A phenylalanine sits in a loop of our target, a MIP18 family-like domain-containing protein from Gammaproteobacteria. Around it lie prolines, acidic side chains and neighboring helices, the surface that an 85-residue minibinder sets out to cover.

Target sequence: MQLPDDASDAAVEQLVWQQLRACFDPEIPFNIVDLGLVYEAMLGHRDDGQRTVQVKMTLTAPGCGMGGILVDDVRSKLELIPTVVEANVELVFDPPWGRHMMSESARLETGMF

Starting binder: GEAERRFERMLRFYERVVVRKPGLSREERLRAVARQLAIMYNLYEAFIRYFRRRGEEGELREAVRAFGRAWRALVELAREDLRRQ

Structure prediction before any mutation:
């Protein structure tokens, strides 16, 4: 993954969302963005100008034992983005996830209306 | 283990939304199996990375074996589905 040295925050944010779409829910095998699991993804900066990413996300079922694996995958993929030195991923359960949070394409492709 | 259960869930998902879905063309079914294989591989890598970082050697070995079985099963389901089309 390559970025010019002076890449804008907007360009990095696009990569953030691309990486999030490469993460898949182990319960419903579809990307977590289209499932509506990502509540917030915010770009931040350290004092030296290096970038951080803060993610708030949820799971399709509270108490799922696979949450740690998904969180680890999200963090790992975000930290591959050039200039991103730290990704902080927080699991939140308020509001609880529901099928209404899925994109239309995800509902059609999964058959979950 | 956990990896095996998730790969089995992926197989059931593929069966429900692709194999059992009427009206899909051969081309659409080919794209769908390619997509499911890619997702399965991505989840496999996530399991491996997680278990390796935690030093969970038993879970790591089981994930490798479970992936192999699930990958072959997915390919066979797809071949049978495409043969019927």
């Amino acid at each position: 993954m390559q970025l010019p040295d002076d890449a804008s925050d907007a360009a990095v944010e696009q990569l953030v969302w691309q990486q999030l779409r490469a993460c898949f829910d182990p319960e419903i095998p579809f990307n977590i963005v289209d499932l509506g699991l990502v509540y917030e993804a915010m770009l931040g900066h350290r004092d030296d100008g290096q970038r951080t990413v803060q993610v708030k996300m949820t799971l399709t079922a509270p108490g799922c034992g696979m949450g740690g694996i998904l969180v680890d995958d999200v963090r790992s993929k975000l930290e591959l983005i050039p200039t991103v030195v730290e990704a902080n991923v927080e699991l939140v359960f308020d509001p609880p996830w529901g099928r209404h949070m899925m994109s239309e394409s995800a509902r059609l492709e999964t058959g979950m209306f | 283990g956990e990896a095996e259960r998730r790969f089995e869930r992926m197989l059931r998902f593929y069966e429900r939304v692709v194999v059992r879905k009427p009206g899909l063309s051969r081309e659409e079914r080919l794209r769908a199996v390619a997509r499911q294989l890619a997702i399965m591989y991505n989840l496999y890598e996530a399991f491996i990375r997680y278990f390796r970082r935690r030093g969970e050697e038993g879970e790591l070995r089981e994930a490798v074996r479970a992936f192999g079985r699930a990958w072959r099963a997915l390919v066979e389901l797809a071949r049978e589905d495409l043969r019927r089309q």

That phenylalanine is the target's F24. Each round makes substitutions in the parent sequence, meaning the best binder so far, and compares the variant with it. Every structure, and every verdict on binding, is computed rather than measured.

Q: Consider R6A. The binder's R6, in helix 1, rests against target P26 and M66 and forms a salt bridge with E27. Does the substitution raise, lower or preserve predicted binding?

A: It raises it, and R6A joins the parent sequence. Alanine only grazes P26, but binder R9 gains a hydrogen bond to that proline's backbone. Removing a long side chain may let the helix settle against the loop.

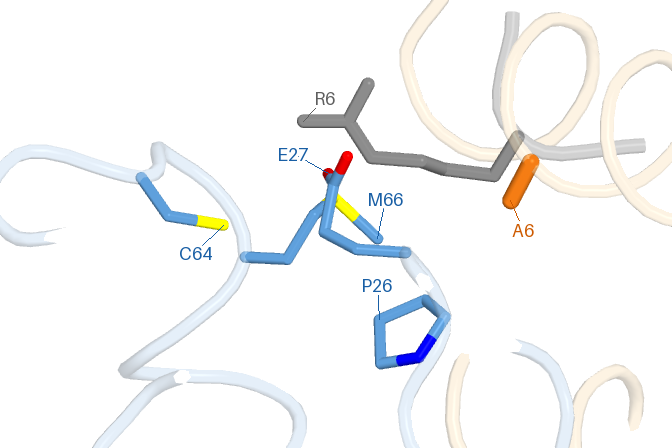
R6A near target P26, E27 and M66, with the old side chain gray, the new one orange and target residues blue. Here and below, any dashes link polar atoms that lie close in one sampled model; the description keeps to bonds found in a majority of the models.

Q: In helix 2, binder R35 brushes target E109, I39 covers F24 and P29, and L43 covers F24 and P26. Is R35P/I39K/L43R predicted to raise binding?

A: No, it lowers it sharply. K39 and R43 hydrogen-bond to the target loop's backbone, while P35 makes no lasting contact. Charges on a greasy patch and proline in a helix are both plausible costs.

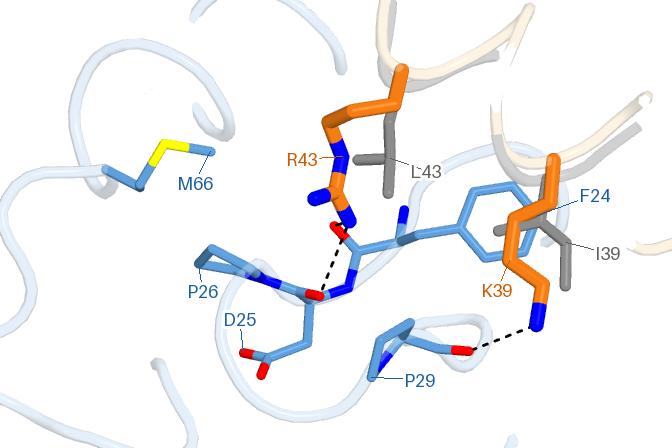
L43R and I39K beside target F24, D25, P26 and P29.

Q: Binder R16 hydrogen-bonds to target T110's backbone, R35 skims E109, and I39 meets F24 and P29. What is the net predicted effect of R16F/R35Y/I39V?

A: A net loss. V39 keeps its partners, and Y35 reaches target F24, F30 and N31, but F16 loses touch. The missing hydrogen bond may matter, as may one lost between binder N42 and target K77.

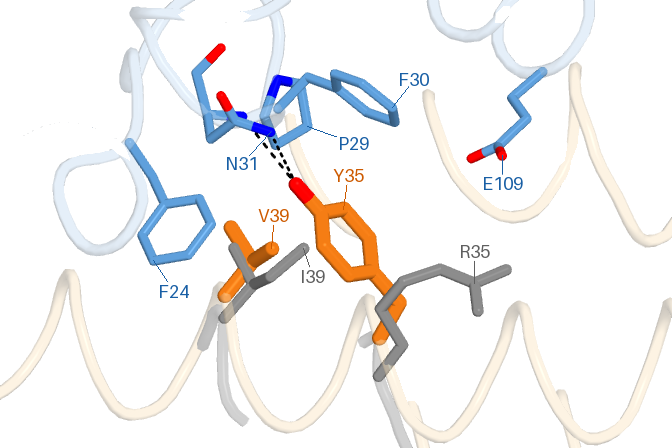
R35Y and I39V with target F24, P29, F30 and N31.

Q: The binder's K21, in a loop, just reaches target L108. What's the predicted binding outcome of K21I?

A: A reduction. I21 finds no stable partner, and binder V17 leaves target T110. Isoleucine may suit this loop poorly, though such slight contacts explain little.

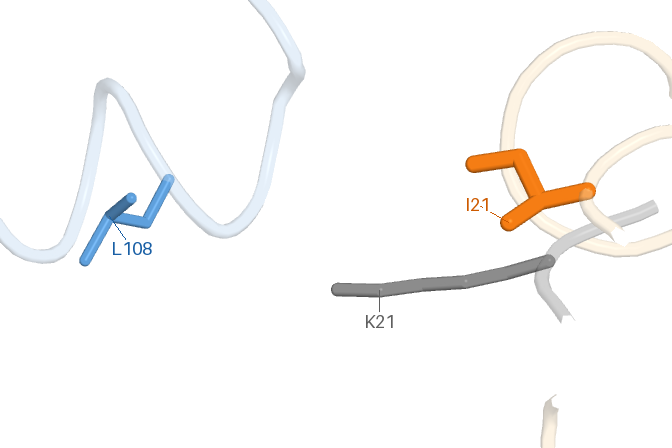
K21I near target L108.

Q: Consider R9Y/M10I/A46R/R49M. Binder R9 bonds with target P26 and E27, M10 touches P29, A46 faces D73, and R49 pairs with D73 and leans on S76. Does predicted binding rise, fall or hold?

A: It falls steeply, and the variant cannot be placed reliably on the target. Removing arginines that pair with acids, or crowding A46's position, could be responsible.

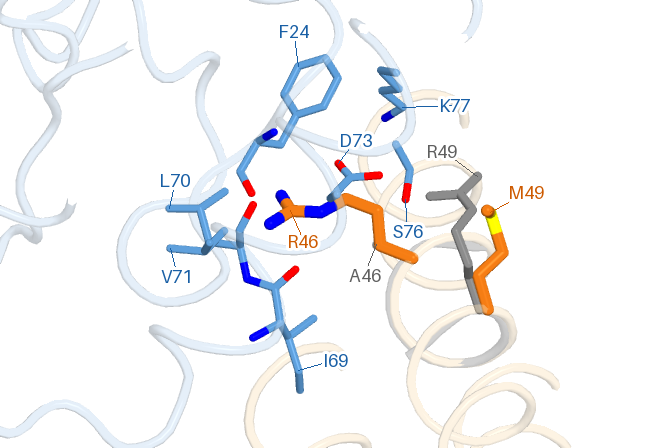
A46R and R49M, laid onto the parent's pose, near target D73, S76 and K77.

Q: Binder F13 contacts target P29 and T110, F47 covers M66 and I69, R49 pairs with D73, and Y50 spans G68, I69 and D72. Does F13L/F47V/R49K/Y50H raise predicted binding?

A: It doesn't; it lowers it greatly. L13 keeps its partners, but V47 loses M66, K49 loses the salt bridge, and H50 loses G68 while hydrogen-bonding to D72. Thinner coverage of the target helix is a likely cause.

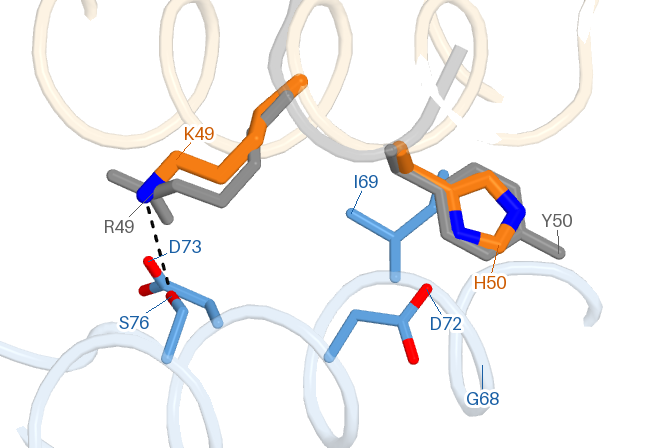
Y50H and R49K against target G68, I69, D72, D73 and S76.

Q: Binder F51 makes only glancing contact with target I69. What is the net effect of F51Y on modelled binding?

A: Essentially none, so the parent stays. Tyrosine grazes I69 too, and its hydroxyl apparently has little to do at this edge.

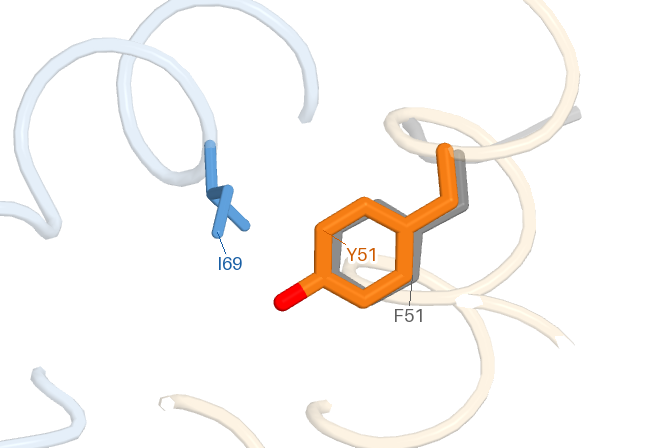
F51Y beside target I69.

Q: Binder Y50 lies across target G68, I69 and D72. What's the predicted outcome of Y50I alone?

A: A large reduction. Isoleucine keeps I69 and D72 but misses G68, and binder R9 and L43 each lose some hold on the target loop. Glycine leaves a shallow space on a helix, which a flat ring probably fills better than a short, branched side chain.

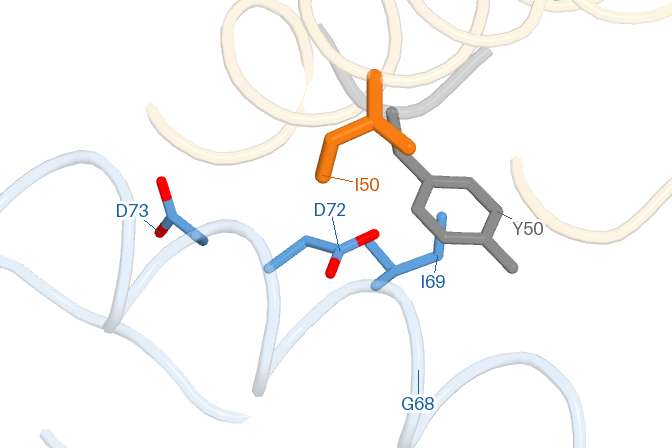
Y50I over target G68, I69 and D72.

Q: Consider I39F/R49M/Y50P/R53S. Binder I39 sits on target F24 and P29, while R49, Y50 and R53 line the target helix, the arginines pairing with D73 and D72. Is predicted binding raised, lowered or preserved?

A: Lowered severely, with no dependable model of the complex. The variant removes the ring and the salt-bridging arginines together, and proline probably distorts helix 2.

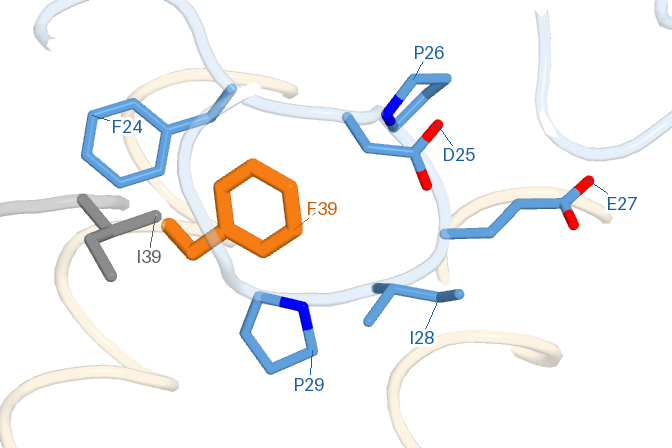
I39F beside the target loop from F24 to P29.

Q: Binder Q36 grazes target P29, I39 touches F24 and P29, and F47 touches M66 and I69. Say whether Q36N/I39V/F47V raises predicted binding.

A: It doesn't; binding is about flat, and the parent stands. N36 loses contact, V39 keeps only F24, and V47 only I69. These positions seem to tolerate trimming, though a new salt bridge from binder R54 to target D72 may compensate.

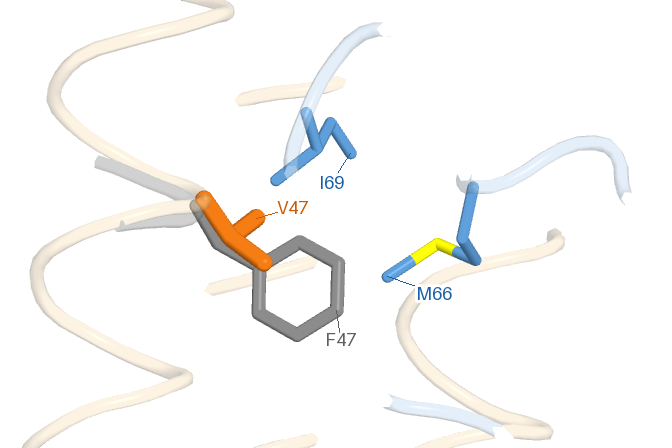
F47V near target M66 and I69.

Q: Binder R35 is in marginal contact with target E109. What net effect is expected from R35Q?

A: No real effect, and it is not kept. Glutamine makes no persistent contact, suggesting that the arginine contributes little in this parent.

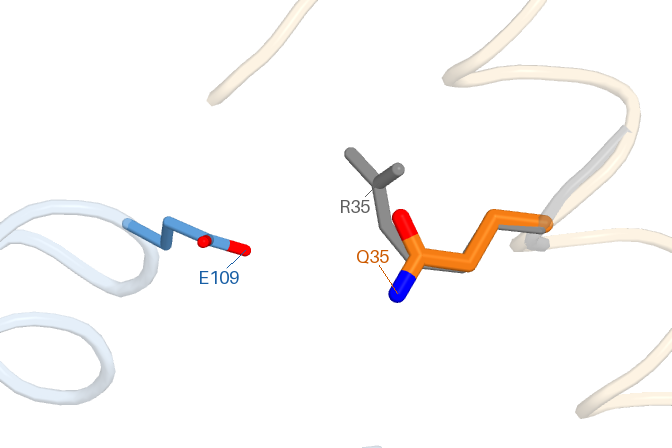
R35Q near target E109.

Q: Binder I39 meets target F24 and P29, N42 touches F24 and bonds to K77, and R53 bonds to D72 and S76. What's the computed binding outcome of I39L/N42S/R53M?

A: A large reduction. L39 loses P29, while S42 keeps asparagine's contacts and adds target A22's backbone. M53 surrenders both the salt bridge and the hydrogen bond, making it the leading suspect.

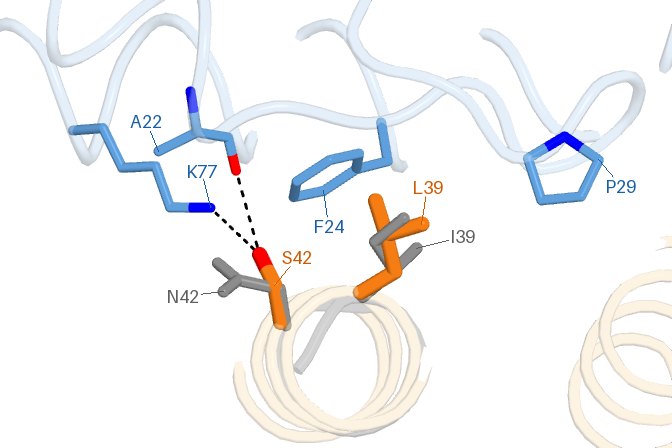
N42S and I39L with target A22, F24, P29 and K77.

Q: Consider A6W/R9N/F13S/L43F. Binder A6 skims target P26, R9 bonds with P26 and E27, F13 touches P29 and T110, and L43 covers F24 and P26. Which way does predicted binding go?

A: Down. W6 and F43 both reach target M66, but N9 and S13 fall out of contact. The added bulk apparently cannot replace a salt bridge and an aromatic contact.

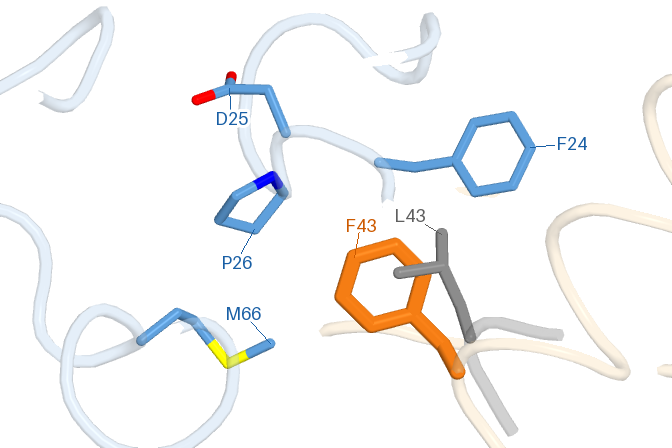
L43F among target F24, P26 and M66.

Q: Binder E2 rests on target M66, Q36 brushes P29, and V64, in helix 3, has no regular target partner. Is E2L/Q36W/V64E predicted to raise binding?

A: It is, and all three enter the parent sequence. L2 contacts M66 and I69, W36 covers P29 and F30, and E64 stays off the interface. Binder R5 also bonds to target C64's backbone. Better matching of hydrophobic surfaces probably helps, though no substitution is tested alone.

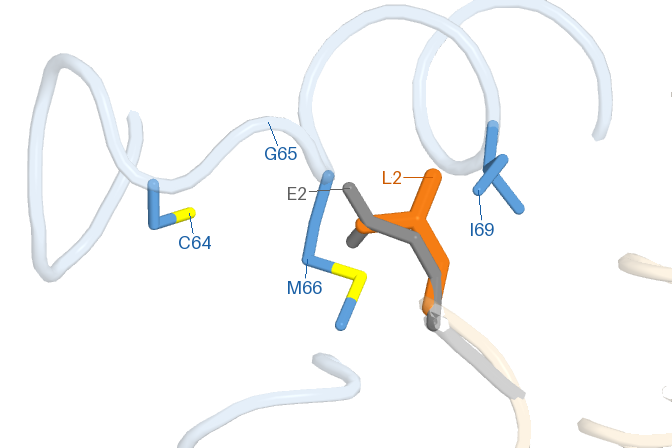
E2L near target G65, M66 and I69.

Q: In this parent, binder R35 pairs with target E109, Y50 spans G68, I69 and D72, and R53 bonds to D72 and S76. What is the net predicted effect of R35Y/Y50R/R53T?

A: A heavy net loss. Y35 only skims target F24 and F30, and T53 disengages. R50 keeps tyrosine's partners and forms a salt bridge with D72, so touching the same residues seems insufficient to replace the ring and R53 together.

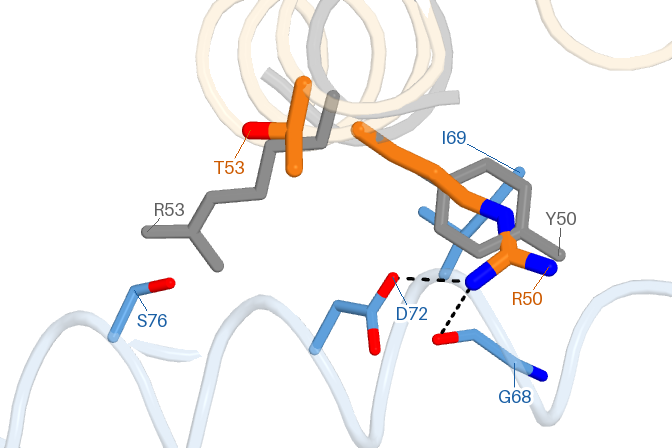
Y50R and R53T facing target G68, I69, D72 and S76.

Q: Binder M10 touches target P29, and F13 touches I28, P29, T110 and M112. Binder I39 and N42 meet F24, with N42 also bonding to A22 and K77. What's the predicted outcome of M10L/F13W/I39V/N42S?

A: An improvement, and this becomes the parent sequence. L10 and S42 preserve the old contacts, V39 adds target P29, and W13 extends to F30. The larger ring plausibly fills this hydrophobic patch better, but the credit belongs to the set.

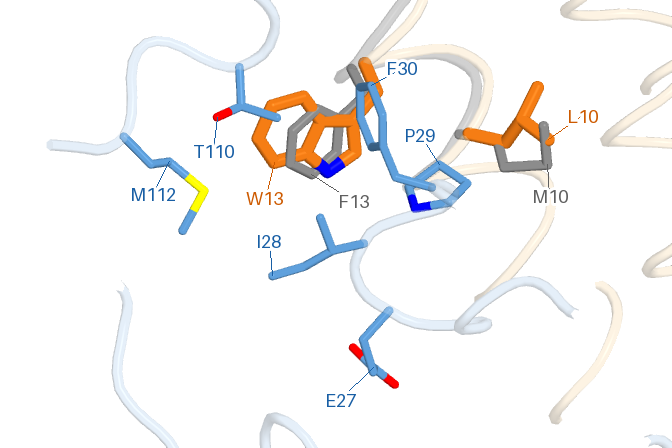
F13W and M10L around target I28, P29, F30, T110 and M112.

Q: Consider F47M. Binder F47 lies against target M66 and I69. Does this raise, lower or preserve predicted binding?

A: It roughly preserves it, so F47 stays. Methionine reaches the same residues, suggesting that a ring is optional here.

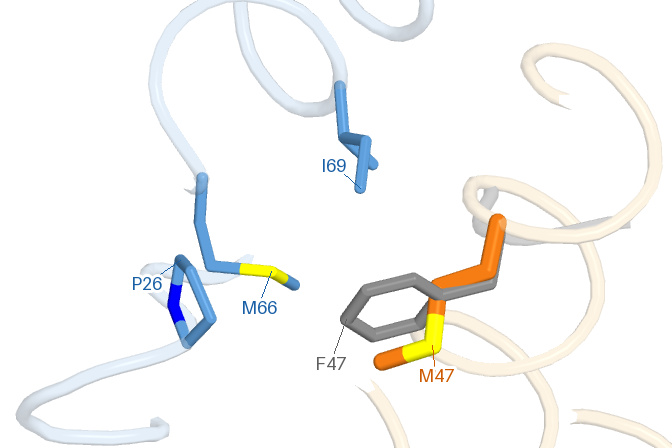
F47M beside target M66 and I69.

The best design carries E2L/R6A/M10L/F13W/Q36W/I39V/N42S/V64E. It has a confidently modelled interface and is predicted to bind far better than the starting binder.

Final binder: GLAERAFERLLRWYERVVVRKPGLSREERLRAVARWLAVMYSLYEAFIRYFRRRGEEGELREAERAFGRAWRALVELAREDLRRQ

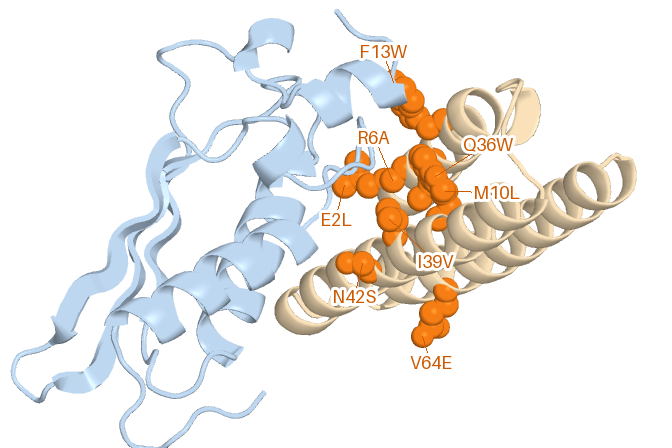
The final complex, with the target pale blue, the binder pale orange and side chains that differ from the start as orange spheres.

So what does this target want? Over its loop, from F24 to F30, the predictions favor hydrophobic cover: tryptophans at binder positions 13 and 36, with aliphatic L10, V39 and L43. They also favor a small residue at 6, R9 paired with target E27, and a small hydrogen-bonding residue at 42 for target A22 and K77. Around target M66, leucine suits binder position 2, and either phenylalanine or methionine serves at 47.

Along the target helix, the predictions favor binder Y50 over G68 and I69, flanked by R49 and R53 to meet the acidic D73 and D72. Every variant that replaces one of these three fares far worse, although only Y50 is tested alone. The modelled results also argue against charges at binder positions 39 and 43, prolines in helix 2 and isoleucine at 21. Above all, they discourage giving up that tyrosine and its arginine neighbors.